# Nanobody design against a hemin receptor

The target is the hemin receptor from Burkholderiales; the sequence used may be one domain of it.

Target sequence: MDQQTITLVQDSWAKVIPIAPAAGALFYANLFEADPSLKALFKGDMTQQASKLMQMINAAVAKLDDLDSLVPVLQQLGQRHSTYGVQPAHYDTVGAALLKTIEQGLGPAFTPATKEAWASVYGLIASVMMAETNAKA

Starting nanobody, numbered sequentially along the chain: QVQLAETGGGLVQPGGARTLSCAASESVSMLSALGWYRQAPGKPRELVAEITVVGRITYGDSLKGRFTISRDNAANTVNLQMNNLAPEDTALYYCNARKRYVGGIKDYWGQGTQVTVSS

Here is the predicted structure of the unmutated complex.
Amino acid sequence: MDQQTITLVQDSWAKVIPIAPAAGALFYANLFEADPSLKALFKGDMTQQASKLMQMINAAVAKLDDLDSLVPVLQQLGQRHSTYGVQPAHYDTVGAALLKTIEQGLGPAFTPATKEAWASVYGLIASVMMAETNAKA
Amino acid sequence: QVQLAETGGGLVQPGGARTLSCAASESVSMLSALGWYRQAPGKPRELVAEITVVGRITYGDSLKGRFTISRDNAANTVNLQMNNLAPEDTALYYCNARKRYVGGIKDYWGQGTQVTVSS
Repeated sequence: MDQQTITLVQDSWAKVIPIAPAAGALFYANLFEADPSLKALFKGDMTQQASKLMQMINAAVAKLDDLDSLVPVLQQLGQRHSTYGVQPAHYDTVGAALLKTIEQGLGPAFTPATKEAWASVYGLIASVMMAETNAKA
Repeated sequence: QVQLAETGGGLVQPGGARTLSCAASESVSMLSALGWYRQAPGKPRELVAEITVVGRITYGDSLKGRFTISRDNAANTVNLQMNNLAPEDTALYYCNARKRYVGGIKDYWGQGTQVTVSS
């Protein structure tokens, strides 16, 4: 992953952190506006589920410059999501909701370059998480 | 937009060996999967080998362990070592890359490199 992509994601995420509770609420609203059927995958407190997702994104963003340490964590998360019935299309919908949430939180600071950087990083994360779900014997 | 360029094709005698290389315009570590497919005249394109972002490798059923795929992150290439080539391996060999975007996954293809095995 190139340094410019890492910098764009880390710098923009640092601006979202101070509004993390609002960002979590926006993410939940954006996700279920896009696909209301996804509510079935979030069993339990929806505020807690969105908060957990925001915490995992924060941890992954912090380690973008150390991908070797990130891959095993993402593989384990992918295995857990597969047992909950998460499908590849669900990762796409989540990614779109995430990008919309960051756009809403950053406003004009969400430049086209920042958007592309987030899309690429999310795509890589999702690919690593899904790669182990296809490993069943 | 991922651009792929294959090299290493050509004429080879039966029993010979050849290495195909594919250079990618984006970092290969950012791609969900990289692979090689082949298409012989009058036949559908078939998988030869694929390596995922986590290093999982899948080979096509007909290769009988003669081919080895590898990814070189430093050189930004995906390579196919082909050994003990037979006339049945004559085909146009395509490099393939899969990249996941937020809206889904997209396939990218090279123009192909011809491998011809003649007696």

Every structure and every binding outcome described here is computed, not measured in a laboratory.

## First and third loops: positions 29, 30 and 99 to 103

Trial 1 makes two substitutions in the starting design, which serves as the first template: Ser29→Thr in the first binding loop (CDR1) and Arg100→His in the third (CDR3). The template cannot be placed on the target with any confidence, so what the old residues touch is unknown. The double variant scores below the template, and predicted binding is reduced. It has no trustworthy placement either, so contacts cannot explain the drop. Histidine is smaller than arginine and mostly uncharged at neutral pH, which may matter. The template is kept.

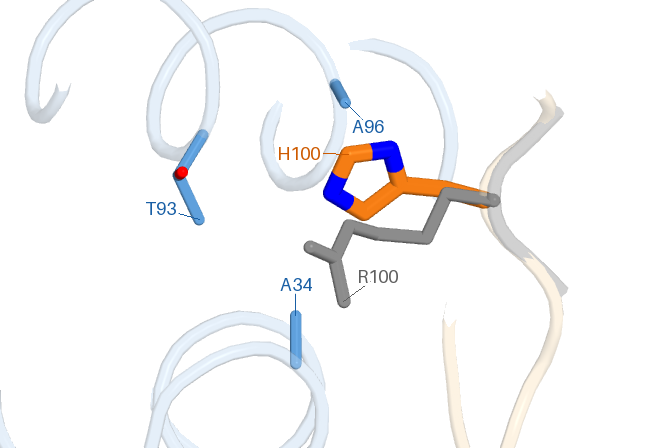
Close-up of Arg100→His, with the old binder laid onto the new pose: old side chain gray, new one orange, and the target's Ala34, Thr93 and Ala96 blue. Only one of the repeated predictions is pictured each time, with dashes for its possible hydrogen bonds; a bond that most other predictions lack is treated as absent in the text.

Trial 2 pairs Met30→Leu in CDR1 with Arg56→Val in the second loop (CDR2). Neither old residue has a dependable contact to report. Predicted binding is reduced, and the variant scores below the template, which stays in place. The new side chains have no reliable position on the target. Valine does remove a positive charge at position 56, but with two substitutions made together, the cause stays open.

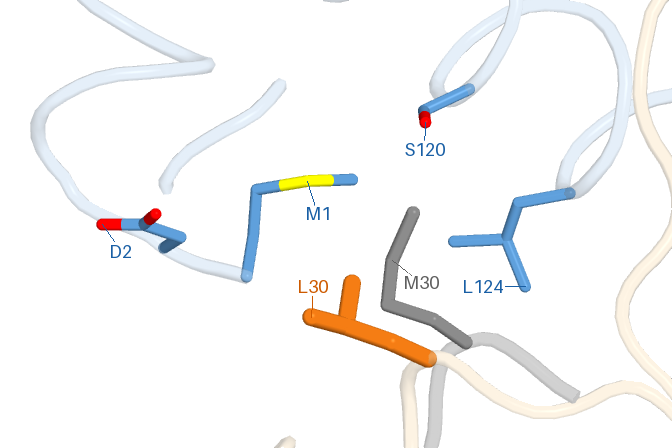
Close-up of Met30→Leu, with the target's Met1, Asp2, Ser120 and Leu124.

Trial 3 returns to position 30 with Met30→Asp and adds Val102→Tyr in CDR3. The first swaps a greasy side chain for a negatively charged one; the second swaps a small apolar side chain for a large aromatic one. The old contacts are again unknown. This variant also scores below the template, which is retained. With no confident placement before or after, the contacts give no explanation, and the two effects cannot be separated.

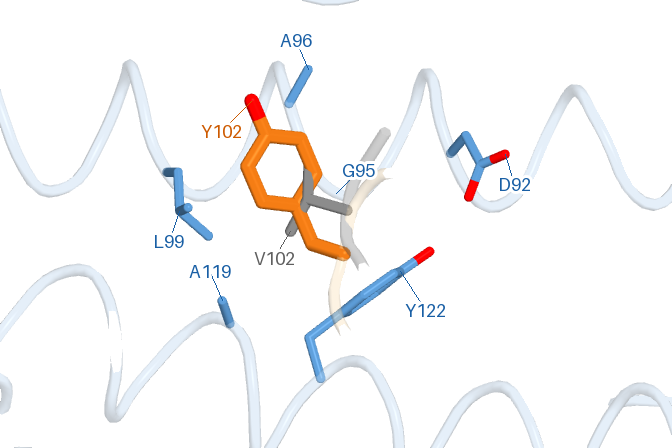
Close-up of Val102→Tyr, with the target's Asp92, Gly95, Ala96, Leu99, Ala119 and Tyr122.

Trial 4 changes two neighbors in CDR3, Val102→Ile and Gly103→Asp. Isoleucine is a modest enlargement of valine, while aspartate brings both a side chain and a negative charge where glycine has neither. What the old pair touches cannot be said. Predicted binding is reduced, and the template carries on unchanged. The placement remains uncertain, so the contacts do not show which substitution matters.

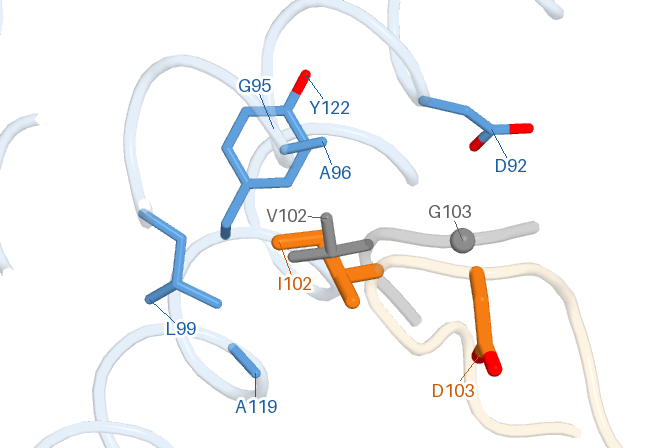
Close-up of Val102→Ile and Gly103→Asp, with the target's Asp92, Gly95, Ala96, Leu99, Ala119 and Tyr122.

Trial 5 tests position 103 alone, with Gly103→Arg. The old glycine has no known contact. The variant scores level with the template: predicted binding is essentially unchanged, and glycine stays. No reliable contact appears for the arginine, so there is no sign that its long, positively charged side chain finds a partner on the target.

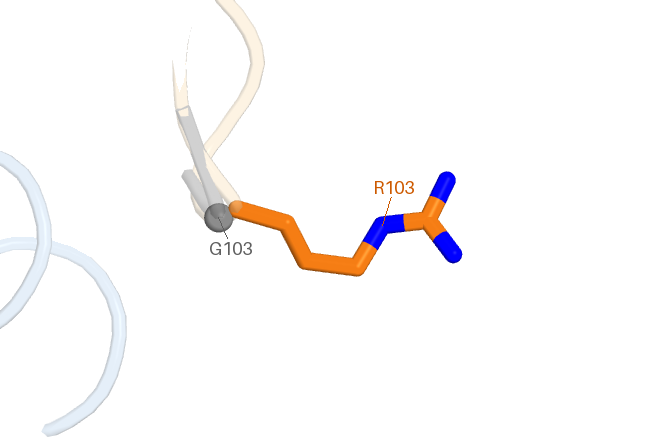
Close-up of Gly103→Arg, where no target residue is close enough to be drawn.

Trial 6 makes a single substitution in CDR1, Ser29→Gly, which removes a small polar side chain. The serine's surroundings are unknown. The variant scores above the template, predicted binding is improved, and Gly29 is carried forward. The nanobody now also has a usable placement, in which Gly29 grazes the target's Leu124. So light a touch hardly explains the gain; glycine's greater backbone freedom may help the loop settle.

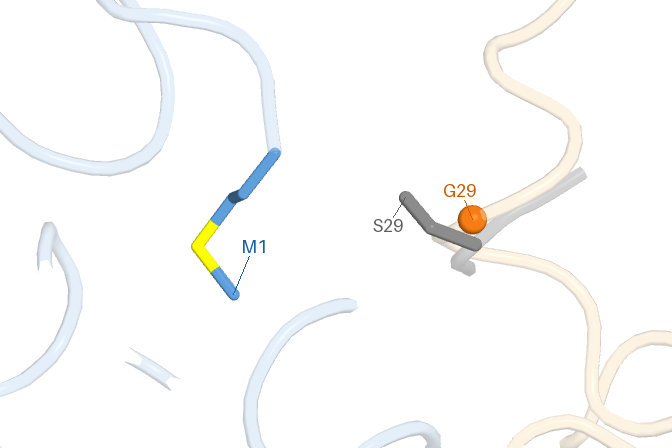
Close-up of Ser29→Gly, with the target's Met1.

Trial 7 puts serine back with Gly29→Ser and adds Gly103→Ile. In the template, Gly29 brushes the target's Leu124 and Gly103 brushes its Asp92. The result scores far below the template, predicted binding is strongly reduced, and both glycines stay. The confident placement is lost as well. Restoring Ser29 probably accounts for part of this, since trial 6 shows serine to be the weaker choice there; what Ile103 contributes is not isolated.

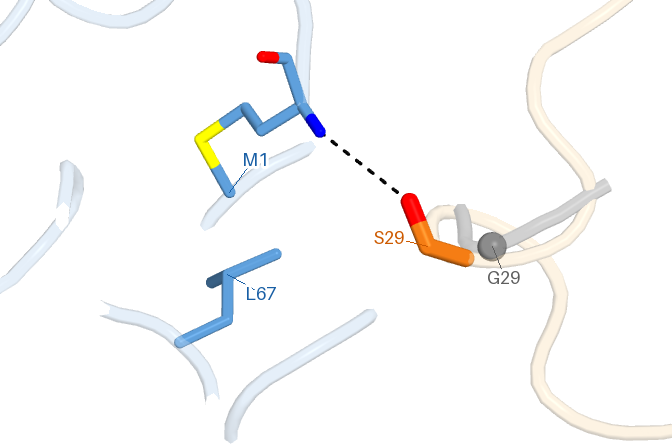
Close-up of Gly29→Ser, with the target's Met1 and Leu67.

Trial 8 combines the same Gly29→Ser with Lys99→Glu in CDR3, reversing the charge at position 99. The old lysine only skims the target's Ser120. Predicted binding is again strongly reduced, far below the template, which keeps Gly29 and Lys99. No confident placement survives. As in trial 7, the return to serine is a likely contributor, and the effect of the charge reversal cannot be read separately.

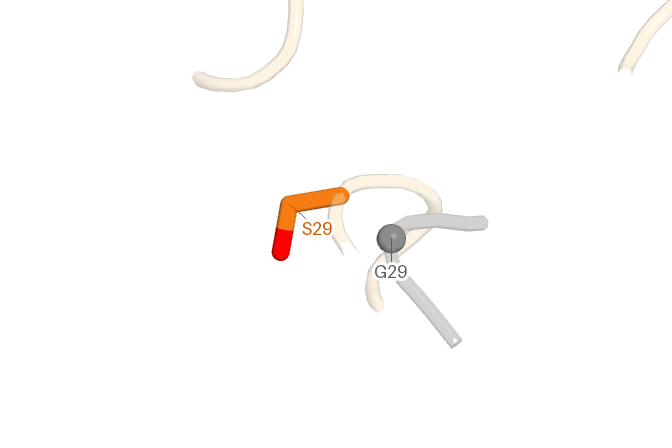
Close-up of Gly29→Ser, where no target residue is close enough to be drawn.

## Second loop and Arg100: positions 54, 56 and 100

Trial 9 makes two conservative substitutions in CDR2, Val54→Ile and Arg56→Lys. In the template, Val54 nestles against the target's Val128 and Ala131, while the side chain of Arg56 hydrogen-bonds to the backbone of Ala131. The variant scores about level with the template, so predicted binding is unchanged and neither substitution is kept. Ile54 holds both old contacts and reaches Gln75, whereas Lys56 has no lasting contact. A small gain and a small loss may cancel.

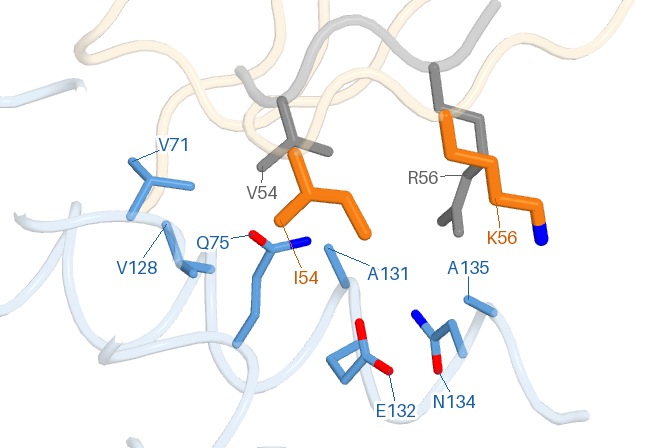
Close-up of Val54→Ile and Arg56→Lys, with the target's Val71, Gln75, Val128, Ala131, Glu132, Asn134 and Ala135.

Trial 10 pairs Arg56→Ile with Arg100→Lys. The side chain of Arg56 still hydrogen-bonds to the backbone of the target's Ala131. Arg100 forms a salt bridge with the target's Asp92 and lies against Gly123 and Met130. The variant scores far below the template, which keeps both arginines, and its placement is no longer confident. Lysine preserves the positive charge at position 100, so charge alone may not be enough there, but the paired substitution at 56 leaves that unproven.

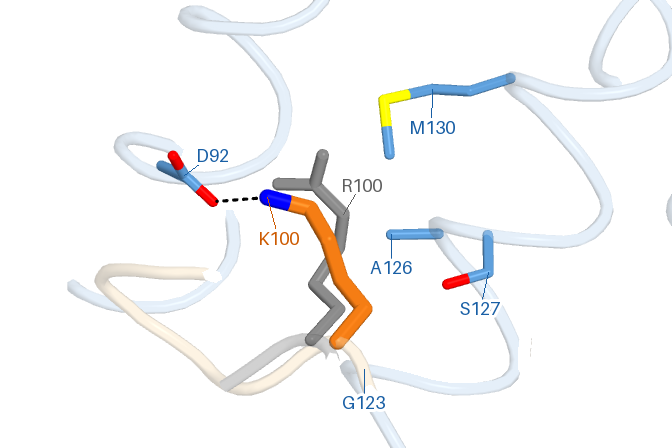
Close-up of Arg100→Lys, with the target's Asp92, Gly123, Ala126, Ser127 and Met130.

## First loop and the end of the third: positions 30 and 106

Trial 11 combines Met30→Tyr in CDR1 with Lys106→Arg near the end of CDR3. Met30 sits against the target's Met1, Ser120 and Leu124; Lys106 has no lasting contact. Predicted binding is improved, the variant scores above the template, and both substitutions are carried forward. Tyr30 covers Met1, Leu67 and Leu124, and its side chain hydrogen-bonds to the backbone of Leu64. The binder's unchanged Lys99 also gains a hydrogen bond to Ser120. Arg106 still touches nothing steadily. Tyrosine's mix of aromatic ring and polar hydroxyl is a plausible source of the gain, though the pair is not separated.

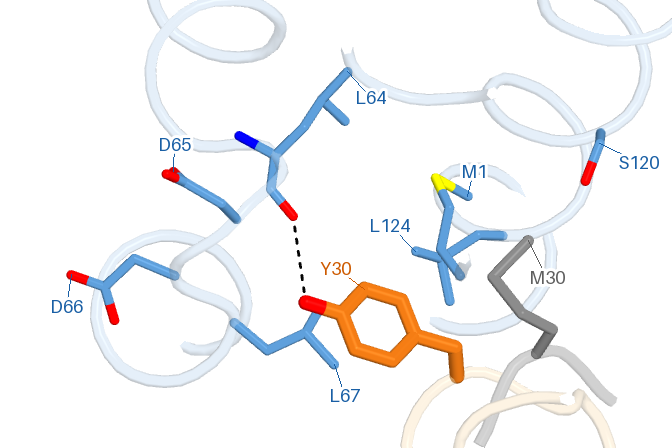
Close-up of Met30→Tyr, with the target's Met1, Leu64, Asp65, Asp66, Leu67, Ser120 and Leu124.

## Middle of the third loop: positions 101 and 104

Trial 12 is a single substitution, Tyr101→Met. The old tyrosine lies against the target's Glu116, Ala119 and Ser120. The variant scores far above the template, predicted binding is strongly improved, and Met101 is carried forward. Methionine keeps its contact with Ala119 and Ser120 but gives up Glu116, so the number of neighbors does not explain the gain. Its slimmer, flexible, apolar side chain may simply fit better beside small residues.

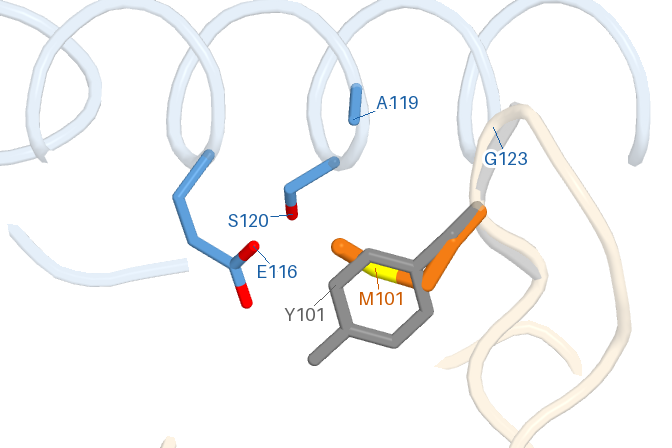
Close-up of Tyr101→Met, with the target's Glu116, Ala119, Ser120 and Gly123.

Trial 13 moves along the same loop to Gly104→Leu. The glycine has no lasting contact with the target. Predicted binding is reduced, the variant scores below the template, and Gly104 stays. Leucine finds no steady partner either, so the contacts do not account for the loss. A bulky side chain may disturb the shape of the loop where glycine leaves it free.

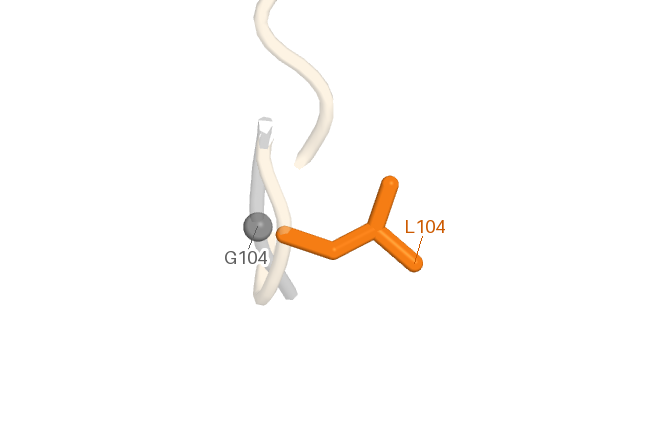
Close-up of Gly104→Leu, where no target residue is close enough to be drawn.

Trial 14 goes back to position 101 with Met101→Lys. The methionine rests on the target's Ala119 and Ser120. The new variant scores far below the template, predicted binding is strongly reduced, and Met101 remains. Lys101 does form a salt bridge with the target's Glu116, but the apolar contact with Ala119 and Ser120 is gone, and the neighboring Val102 of the binder loses its contact with Ala96. The new charge pair apparently does not repay the lost apolar contact.

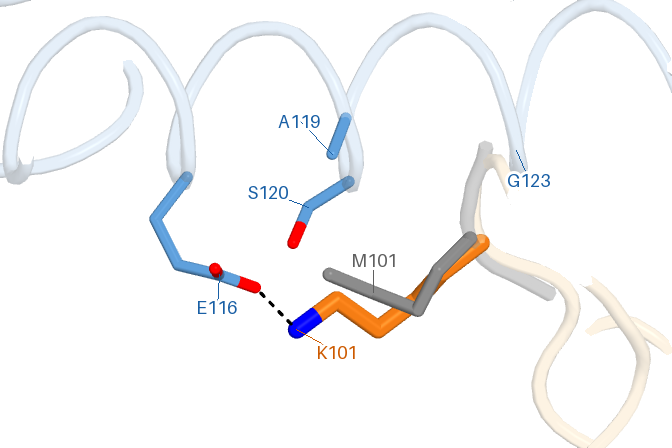
Close-up of Met101→Lys, with the target's Glu116, Ala119, Ser120 and Gly123.

## Second and first loops: positions 52, 53, 57 and 30

Trial 15 enlarges a CDR2 side chain with Val53→Phe. Val53 fits against the target's Ser127 and Val128. Predicted binding is strongly reduced, far below the template, so valine stays. Phe53 actually meets more of the target, reaching Leu67, Val71, Leu124 and Val128, and the binder's Arg100 now leans on Ser127. Val54, however, loses Ala131. The large ring may crowd its neighbors, making extra contact a poor bargain.

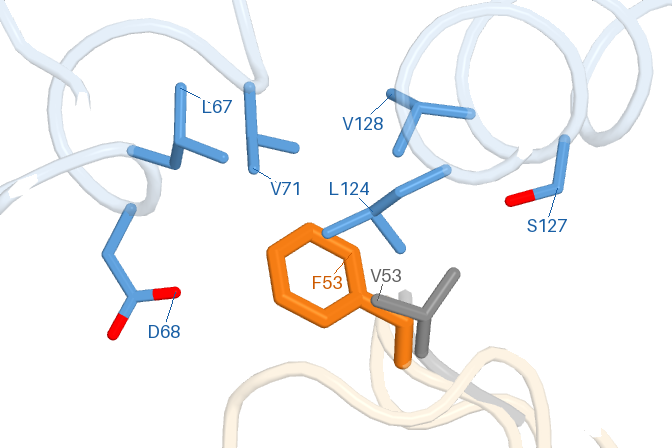
Close-up of Val53→Phe, with the target's Leu67, Asp68, Val71, Leu124, Ser127 and Val128.

Trial 16 probes position 30 alone with Tyr30→Leu. The tyrosine covers the target's Met1, Leu67 and Leu124, and its side chain hydrogen-bonds to the backbone of Leu64. The leucine variant scores far below the template, predicted binding is strongly reduced, and Tyr30 is kept. Leu30 still meets Leu67 and Leu124 but loses Met1 and the hydrogen bond. Being apolar and smaller, it offers neither the hydroxyl nor the aromatic ring.

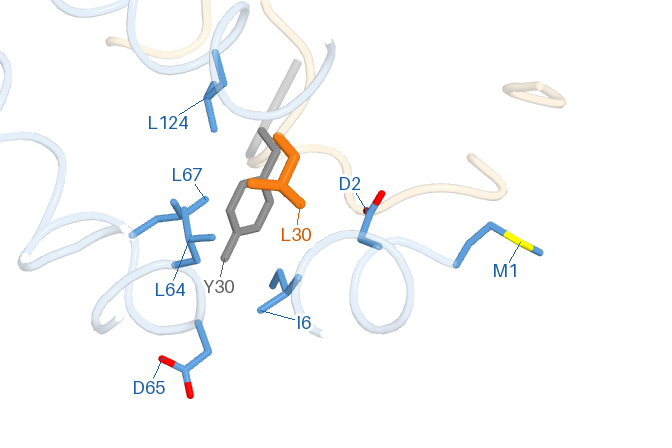
Close-up of Tyr30→Leu, with the target's Met1, Asp2, Ile6, Leu64, Asp65, Leu67 and Leu124.

Trial 17 makes a finer cut at the same position, Tyr30→Phe, which keeps the ring and removes only the hydroxyl. The old contacts are those just described. This variant scores below the template, with predicted binding reduced, though less severely than with leucine; tyrosine stays. Phe30 still lies on Leu67 and Leu124, and the binder's Val53 picks up Leu124, but Met1 and the hydrogen bond to Leu64 are lost. The hydroxyl therefore seems to matter.

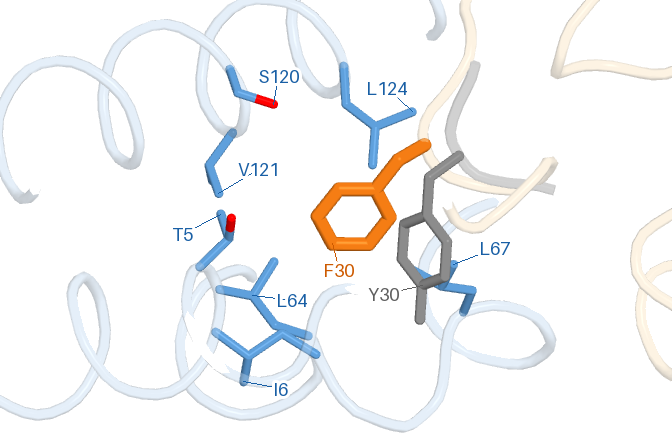
Close-up of Tyr30→Phe, with the target's Thr5, Ile6, Leu64, Leu67, Ser120, Val121 and Leu124.

Trial 18 makes two substitutions in CDR2, Thr52→Ile and Ile57→Thr. Neither old residue has a lasting contact with the target. The variant scores above the template, predicted binding is improved, and both substitutions are carried forward. Ile52 now lightly meets the target's Ala131, an apolar match that may help a little, while Thr57 remains without steady contact. The contacts explain the gain only in part, and the two contributions are not separated.

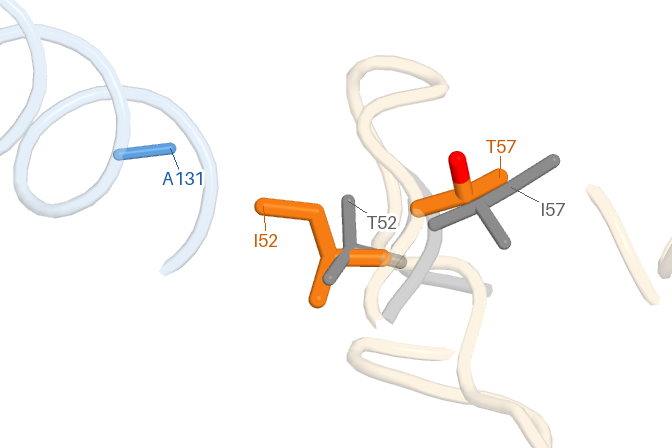
Close-up of Thr52→Ile and Ile57→Thr, with the target's Ala131.

## The complete interface

The overall best design is the one from trial 18. It carries Gly29, Tyr30, Ile52, Thr57, Met101 and Arg106, and it scores far above the starting nanobody.

Final nanobody: QVQLAETGGGLVQPGGARTLSCAASESVGYLSALGWYRQAPGKPRELVAEIIVVGRTTYGDSLKGRFTISRDNAANTVNLQMNNLAPEDTALYYCNARKRMVGGIRDYWGQGTQVTVSS

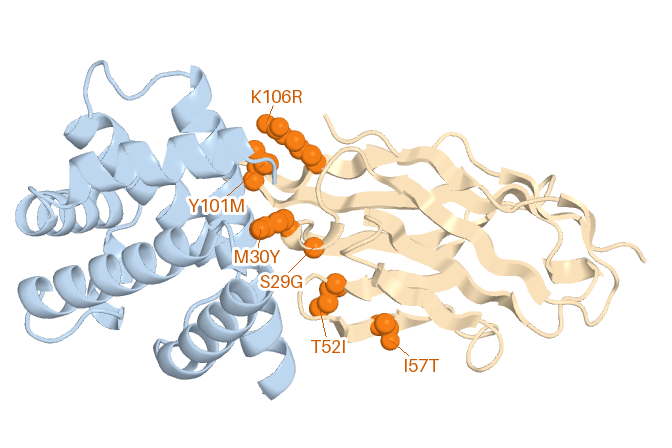
The whole final complex, with the target pale blue, the binder pale orange, and the side chains that differ from the start shown as orange spheres.

## What this target wants from a binder

The predictions favor a mostly apolar interface, secured by a few polar and charged contacts.

In the first loop, they favor tyrosine at position 30. It covers the target's Met1, Leu67 and Leu124 while its side chain hydrogen-bonds to the backbone of Leu64. Phenylalanine and leucine both score lower in its place. Glycine is preferred to serine at position 29, and Ser32 contributes a hydrogen bond to the target's Ser127.

In the second loop, compact apolar side chains suit positions 53 and 54, which face Ser127, Val128, Ala131 and Gln75. Phenylalanine at 53 is strongly disfavored. Isoleucine at 54 looks tolerable, though it was tried only alongside another substitution. Ile52 and Thr57 are favored as a pair.

The third loop supplies much of the contact. Arg100 forms a salt bridge with the target's Asp92 and lies against Gly123, Ala126 and Met130. Histidine and lysine there appear only in lower-scoring pairs, so keeping arginine is sensible but not proven. Position 101 favors methionine against Ala119 and Ser120; tyrosine scores lower, and so does lysine despite its salt bridge with Glu116. Val102 fits among Gly95, Leu99, Ala119 and Tyr122, and its backbone hydrogen-bonds to that of Ala119. Arg106 pairs with Glu116 in the final model, although its own contribution was never isolated.

The things to avoid are an oversized side chain at 53, a charge at 101, and leucine in place of Gly104. More contact is not automatically better here: Phe53 touches more of the target and scores far lower, while Met101 touches less than tyrosine and scores far higher.